Biochemist: The target is a DUF2185 domain-containing protein from Chitinophaga, possibly just one domain of it.

Target sequence: MNKKFKLSAKEIVDLIPPMGGALATDKITVDGMKIGYMYREKPINELDSGWRFFEGDEGQEYTNNTKNSGVYNVNTIANYDPTIIPYLLMPIGTKMERIPGTNRFKEVFD

The starting design, a 79-residue minibinder: MRFLKVSDKERDELIKLAEEIIKEAEKLLKEKKKDGFNKEEALKIVEELVENLPEEYKGKIPPILKIIQFLLESLLYFN

Structure prediction before any mutation:
């Protein structure tokens, strides 16, 4: 375990009911940056919430490298950036971008 | 940016392959009579198994490894 996470286990509190796991890039958990892009996709298994969290400026090469991300309880990511909490019950297929300089996200469509 | 940049059909196929690779890795760990799982040991065995996949999977190795890492981390952190 070589990563230096911004939050320790003692700093994580229960902010939401259990939702399962999510992917988050190291931009969030190691670099301490705010989530700027998030989407919910079909879960890989029953333990997966479907949520994927990004700072927003990661390239595909960065995200292809498994060393640059990890799997966490959604609650853990909510501790890193609580501004995501109002959106966590949005359905599979939801894609959201942070409105720059705010605590709000807007839905985006491909 | 996407966690997996593959089609829906391909995604399901790669999940099945990833599960088979994990099962083989578990079998190899048991044959060495190791107690419990170390994530790093499991990932090393997985990387060897992935490198021995047929040539047709060469372009798909990144998404295969992403799925395997997700599955292994889910098992280690939620169980």
């Amino acid at each position: 375990m070589n990563k230096k996470f911004k939050l320790s286990a003692k700093e994580i509190v229960d902010l939401i009911p259990p939702m399962g796991g999510a992917l988050a890039t190291d931009k969030i958990t190691v670099d301490g940056m705010k989530i700027g892009y998030m989407y919910r996709e079909k879960p890989i298994n029953e333990l997966d919430s479907g949520w994927r969290f990004f700072e927003g400026d990661e390239g595909q090469e960065y995200t292809n490298n498994t060393k640059n991300s990890g799997v966490y309880n959604v609650n853990t990511i909510a501790n890193y950036d609580p501004t995501i909490i109002p959106y966590l019950l949005m359905p599979i297929g939801t894609k959201m971008e942070r409105i720059p300089g705010t605590n709000r996200f807007k839905e985006v469509f491909d | 940016m996407r966690f997996l940049k593959v089609s829906d059909k391909e995604r399901d196929e790669l999940i099945k392959l990833a599960e088979e690779i994990i099962k083989e890795a578990e079998k190899l760990l048991k044959e060495k009579k190791k107690d419990g799982f170390n994530k790093e040991e499991a990932l090393k065995i997985v990387e060897e198994l992935v490198e021995n996949l047929p040539e047709e999977y060469k372009g798909k190795i990144p998404p295969i490894l992403k799925i395997i890492q997700f599955l292994l981390e889910s098992l280690l952190y939620f169980n």

Where do they meet?

Structural biologist: The site spans target strand residues such as L23, Y39, F54 and V71, a loop around I44, and the stretch from Q60 to T66. The binder approaches with its N-terminal loop and helices 1 and 3. All structures and mutation effects here are computed predictions, not measurements.

Biochemist: Binder R2, in the loop, lies near the like charge of target K95, and L71, in helix 3, rests against target I44. Does R2->I/L71->A loosen the hold?

Structural biologist: Yes, the predicted hold is reduced, so the starting design stays. No reliable pose emerges to show which mutation is responsible.

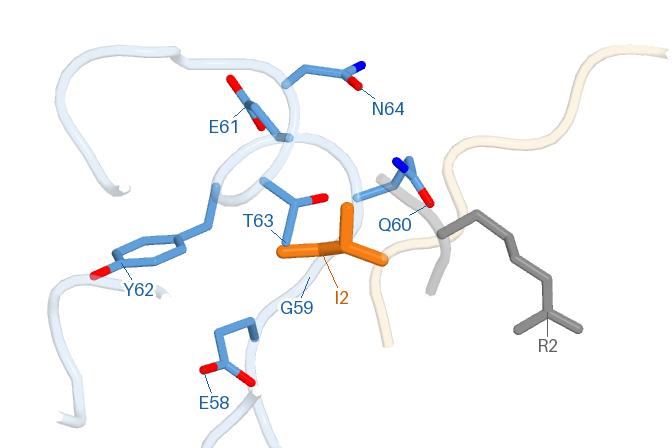
R2->I overlaid on the earlier pose near target Q60 and T63, with the old side chain gray, the new one orange and target residues blue. Throughout, dashed lines are the polar contacts of just the one model drawn; the discussion ignores those that don't recur across predictions.

Biochemist: Loop residue F3 touches target L23, I44 and R52, with a backbone hydrogen bond to target Y39. What does F3->W do to affinity?

Structural biologist: It raises predicted affinity and becomes the running best. The partners are unchanged, so the larger ring may simply cover them better in this design.

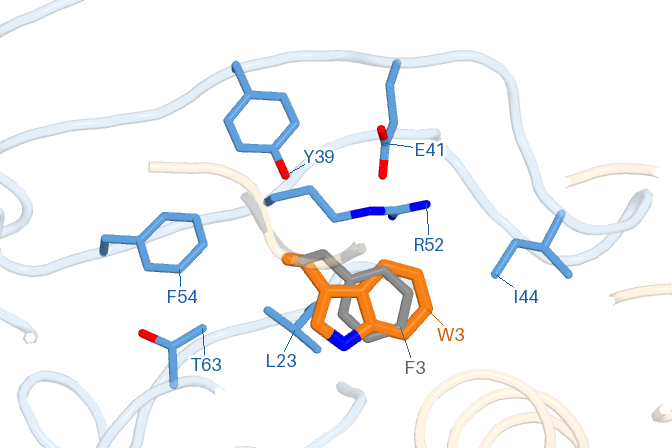
F3->W among target L23, Y39, I44 and R52.

Biochemist: I'm worried R2->E/L65->E/F70->Y/F78->Q might wreck binding. R2 now forms a salt bridge with target E41. In helix 3, L65 grazes target T66, F70 meets target I44, D48 and V71, and F78 meets target G20, G21 and N73. Should I be?

Structural biologist: Yes, binding is predicted to worsen greatly, with no dependable pose. Charge repulsion at target E41 and more polar side chains on helix 3 could both contribute.

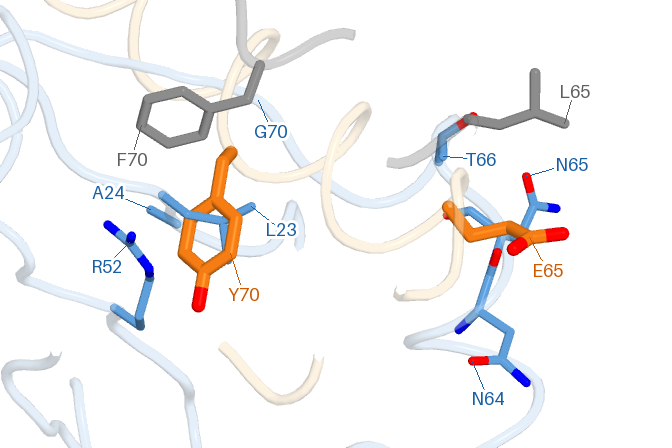
F70->Y/L65->E overlaid on the earlier pose near target L23, R52 and T66.

Biochemist: K66, in helix 3, touches and hydrogen-bonds to target N64. What consequence does K66->H have?

Structural biologist: Modelled binding becomes weaker. The binder shifts, bringing H66 against target L23 and F54, while W3 leaves target L23, Y39 and I44 for G59 and Q60. Dislodging that loop residue probably costs more than the new contacts return.

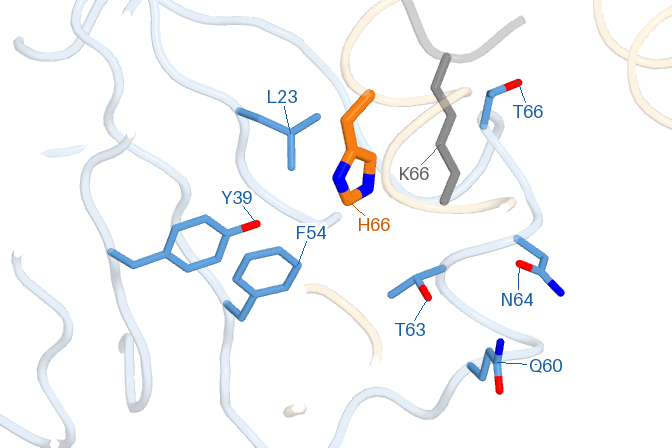
K66->H with target L23, F54 and N64.

Biochemist: F70 lies against target I44, D48 and V71, and S74, a turn along, brushes target L47 and V71. Does F70->Q/S74->G reduce the hold?

Structural biologist: Yes, the predicted hold drops sharply, and the pose is uncertain. Glutamine may sacrifice hydrophobic contact, and glycine may destabilize the helix.

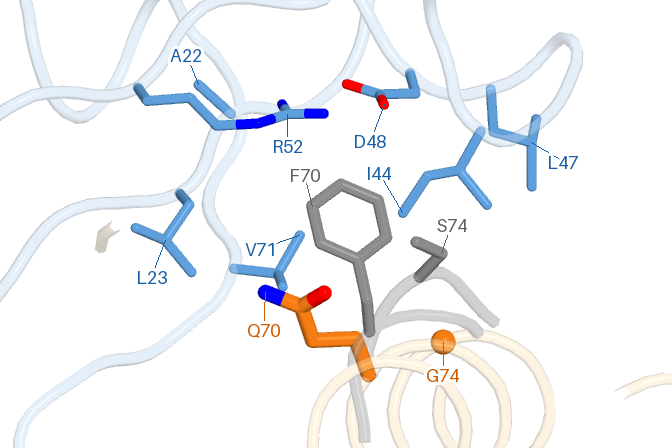
F70->Q/S74->G overlaid on the earlier pose near target I44, L47, D48 and V71.

Biochemist: K66 bonds to target N64, and Y77, in the same helix, touches target V71. What does K66->E/Y77->W do to affinity?

Structural biologist: It reduces computed affinity. W77 adds target Y72 and a hydrogen bond to the target V71 backbone, but E66 trades target N64 for T66, and binder Q69 loses its bond to the target T66 backbone. The losses may outweigh the gains.

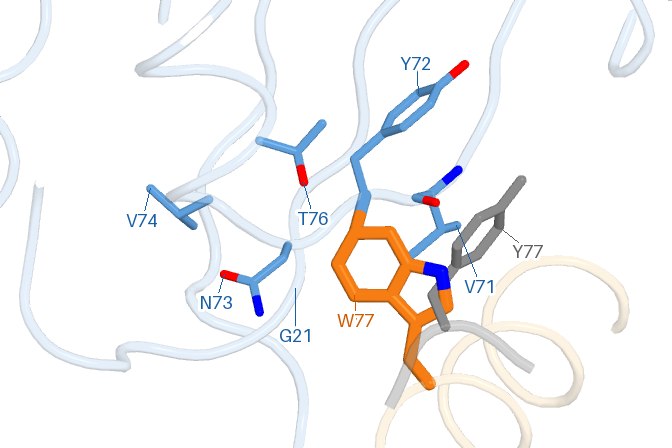
Y77->W beside target V71 and Y72.

Biochemist: W3 contacts target L23, Y39, I44 and R52, and F70 contacts target I44, D48 and V71. Nearby, E73 bonds to the target V71 backbone and S74 skims target L47 and V71. Should W3->V/F70->R/E73->M/S74->Y worry me?

Structural biologist: Yes, predicted binding is far worse, with no trustworthy pose. Removing the rings at both 3 and 70 is a plausible cause. The running best still carries only F3->W.

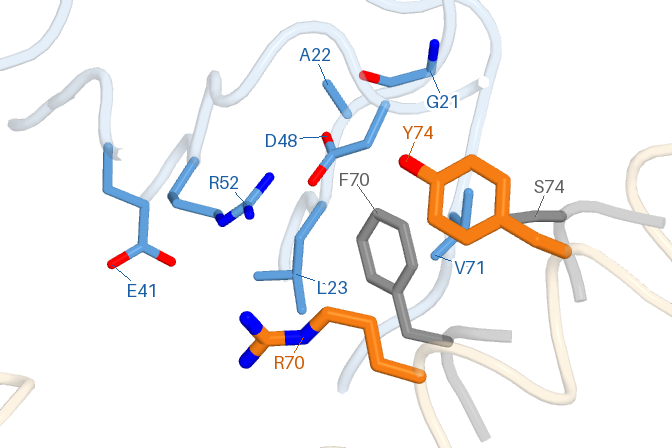
F70->R/S74->Y with target L23, D48 and V71.

Biochemist: At the binder's tip, M1 touches target Y37, F54 and G56. W3 and S74 sit as just described, and K66 bonds to target N64. What follows from M1->K/W3->F/K66->H/S74->T?

Structural biologist: Predicted binding becomes much stronger, and all four enter the running best. F3 exchanges target I44 for A24, T25, F54, T63 and S69, while binder L4 takes over target I44. K1 and H66 bond to the target backbone at G56 and T63 respectively, and T74 meets target L47. The loop seems better seated, but no single mutation earns the credit. Histidine at 66 and phenylalanine at 3 each fared worse earlier, so context apparently matters.

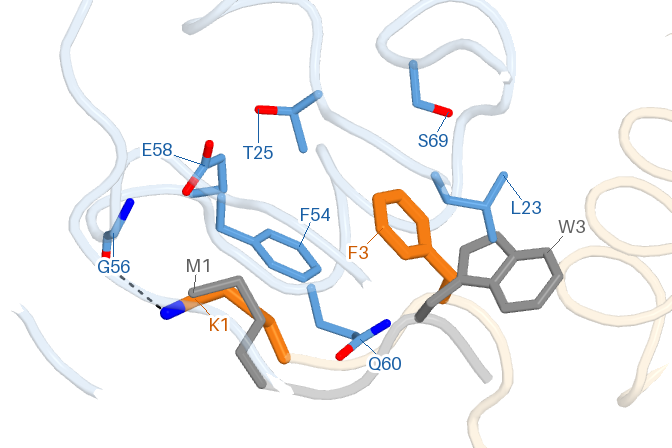
W3->F/M1->K among target L23, T25, F54, G56 and E58.

Biochemist: R2 now leans on target Y39, pairs with target E41 and makes a backbone hydrogen bond to target Q60, though it is near target K95. Does R2->S weaken the hold?

Structural biologist: Yes, the modelled hold is greatly reduced. S2 finds no lasting partner, the pose moves, and F3 loses target L23. Arginine probably helps position the whole loop.

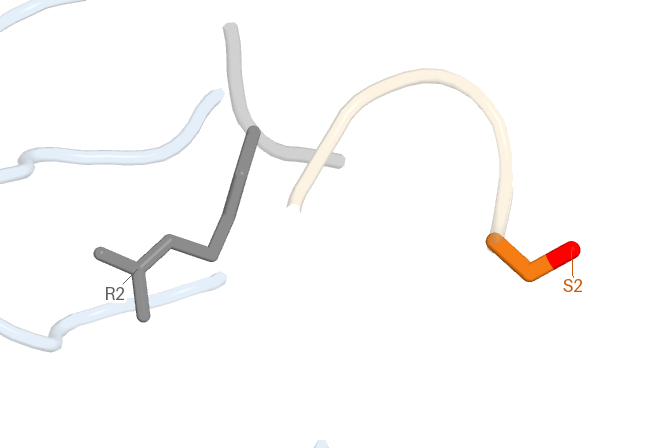
R2->S, with the old binder overlaid on the new pose and no target residue close enough to draw.

Biochemist: R11, in helix 1, bonds to the target backbone at K42 and P43, and E40, in helix 2, grazes the target's M1. L71 brushes target I44 and N45, and F78 touches target L47. What does R11->L/E40->K/L71->N/F78->W do to affinity?

Structural biologist: It leaves predicted affinity about the same, so none is kept. N71 bonds to target N45 and W78 adds target G20, G21 and N73, but L11 loses the backbone bonds and K40 has no stable contact. Gains and losses may cancel.

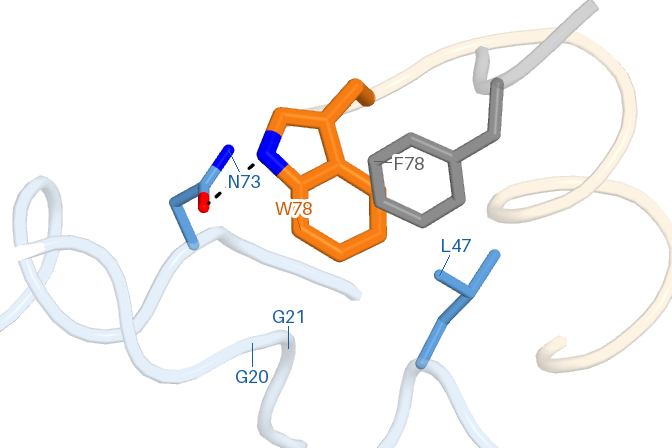
F78->W near target G20, G21, L47 and N73, with the old binder overlaid on the new pose.

Biochemist: F70 now nestles among target G21, L23, I44, D48 and V71. I'm worried about F70->N. Should I be?

Structural biologist: Yes, binding is predicted to worsen severely. Of those partners, N70 retains only target I44. This lone mutation suggests that a small polar side chain cannot cover such a largely hydrophobic patch.

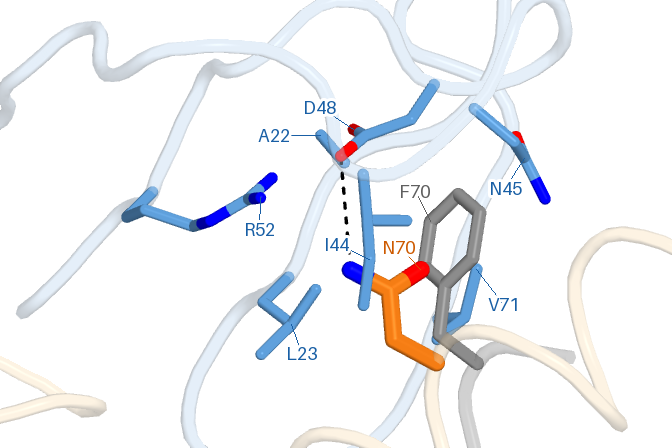
F70->N among target L23, I44, D48 and V71.

Biochemist: F70 covers that patch, K1 contacts target Y37, F54, G56 and E58, and T74 and F78 both touch target L47. What consequence does K1->M/F70->I/T74->S/F78->I have?

Structural biologist: Essentially none for predicted binding, and the running best stands. M1 reaches target G59 and Q60, S74 bonds to target N45, and I78 moves to target Y72 and N73. I70 retains target L23, I44 and D48, hinting that hydrophobic bulk can serve without a ring, though the other mutations may compensate.

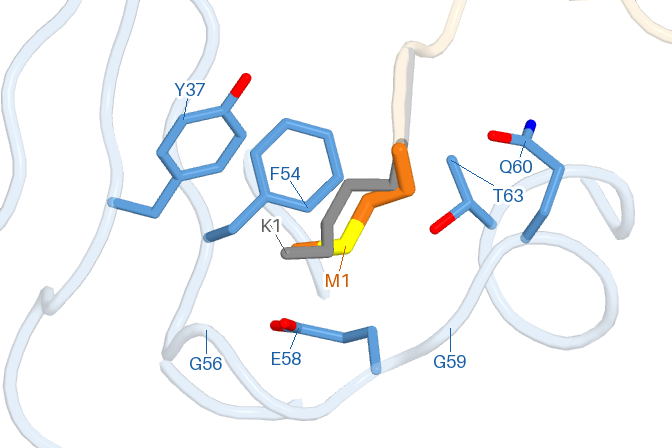
K1->M beside target Y37, F54, G59 and Q60.

Biochemist: E73 rests on target V71. Does E73->R reduce the hold?

Structural biologist: No, the computed hold is about the same, and E73 stays. R73 touches target V71 too, so the charge here seems to matter little.

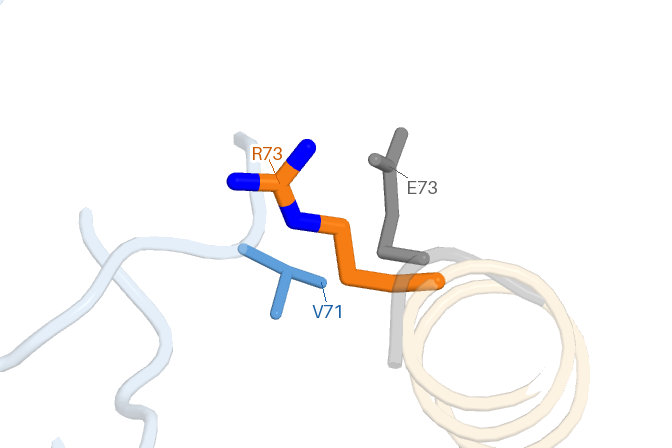
E73->R beside target V71.

Biochemist: F78 lies against target L47. What does F78->L do to affinity?

Structural biologist: It leaves expected affinity roughly alone and is not adopted. Leucine keeps that contact, which apparently needs no aromatic ring.

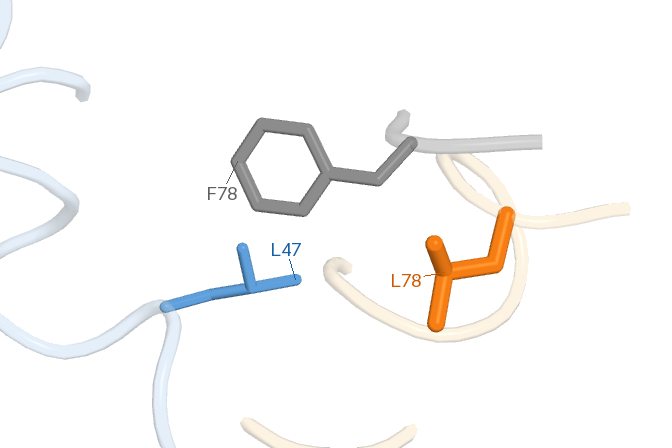
F78->L beside target L47, with the old binder overlaid on the new pose.

Biochemist: K1 contacts target Y37, F54, G56 and E58, while Q69, in helix 3, bonds to the target backbone at T66 and S69. Should I worry that K1->M/Q69->R might wreck binding?

Structural biologist: No, it is predicted to enhance binding, and both join the running best. M1 extends to target G59, Q60 and T63. R69 keeps the backbone bonds, adds a bond to target S69 and lies along target G70 and V71. Both broader footprints could help, and neither mutation is tested alone.

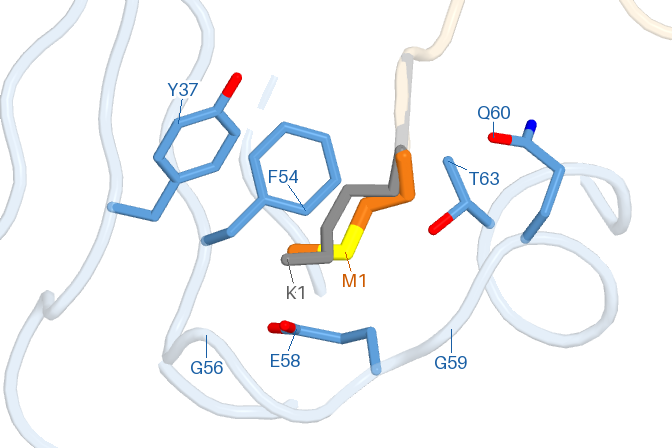
K1->M among target Y37, F54, Q60 and T63.

Biochemist: R2 still engages target Y39, E41 and Q60. What consequence does R2->S have in this background?

Structural biologist: Modelled binding becomes much weaker again. S2 hydrogen-bonds to target Y39, but the salt bridge is gone and M1 loses target G59 and Q60. That bond seems a poor substitute for arginine's reach and charge.

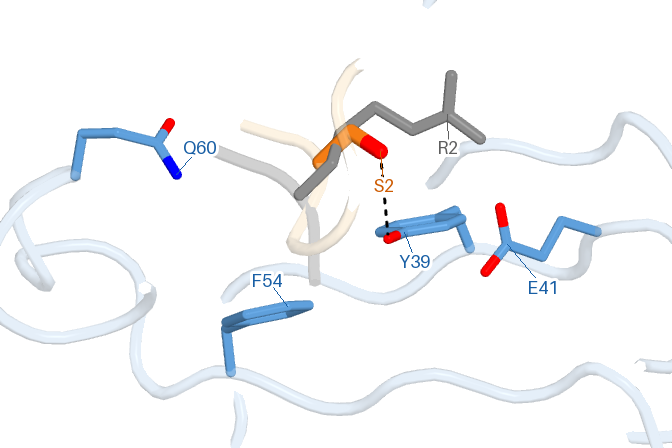
R2->S with target Y39, E41 and Q60.

Biochemist: In the loop, L4 touches target I44 and K5 touches target Q60. R69 engages target T66, S69, G70 and V71, and L71 meets target I44 and N45. Does L4->F/K5->R/R69->A/L71->I loosen the hold?

Structural biologist: Yes, the predicted hold falls steeply, so all four are dropped. F4 adds target L23 and E41, R5 keeps target Q60, and I71 keeps only target I44. A69 makes no persistent contact, which makes it the likeliest cause, though it isn't isolated.

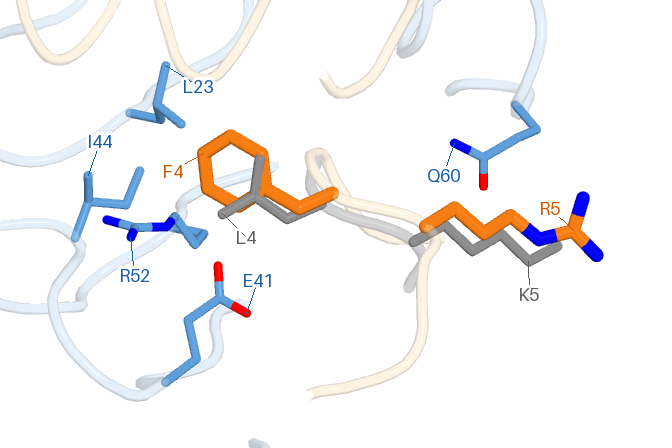
L4->F/K5->R near target L23, E41, I44 and Q60.

Biochemist: D8, in helix 1, has no consistent target partner. What does D8->E do to affinity?

Structural biologist: Predicted affinity hardly moves, and D8 stays. The longer side chain just reaches target K42, probably too lightly to matter.

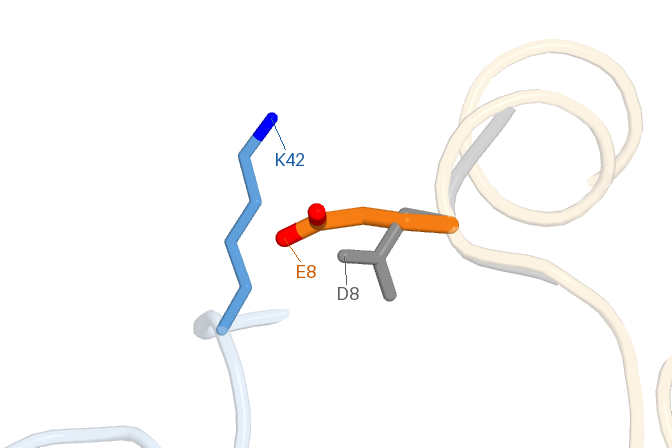
D8->E near target K42.

Biochemist: Which design comes out best overall?

Structural biologist: The one carrying K66->H/Q69->R/S74->T relative to the start, with M1 and F3 restored. It is predicted to bind far better than the starting design, and its modelled interface is confident.

Final sequence: MRFLKVSDKERDELIKLAEEIIKEAEKLLKEKKKDGFNKEEALKIVEELVENLPEEYKGKIPPILHIIRFLLETLLYFN

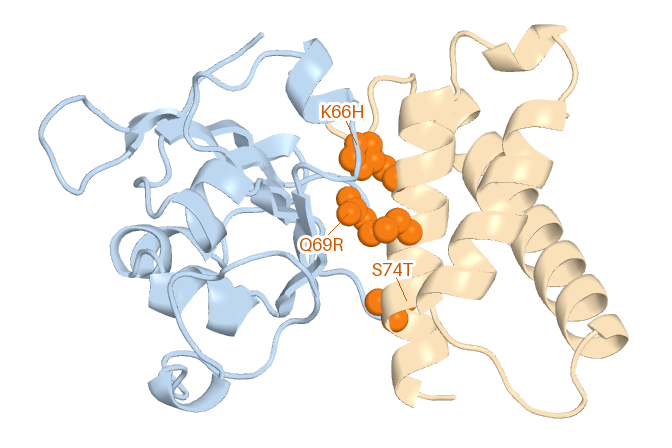
The final complex, with the target pale blue, the binder pale orange and side chains that differ from the start as orange spheres.

Biochemist: So what does this target want from a binder?

Structural biologist: The predictions favor two anchors. One is the N-terminal loop, with M1 spread over target Y37 and F54, arginine at 2 paired with target E41, and an aromatic residue at 3 against target L23 and R52. Whether phenylalanine or tryptophan suits position 3 appears to depend on the other residues.

The second is helix 3, with a bulky hydrophobic residue at 70 over target L23 and I44. Around it, the favored combination has H66 bonding to the target T63 backbone, R69 running along target S69 to V71, and T74 meeting target N45 and L47, although each arrived with other mutations. Positions 8, 73 and 78 look more forgiving.

The clearest things to avoid are serine in place of R2 and a small polar residue at 70. Designs with tyrosine, glutamine or arginine at 70, or alanine at 69, also fare poorly in the predictions, but that evidence comes only from combined mutations.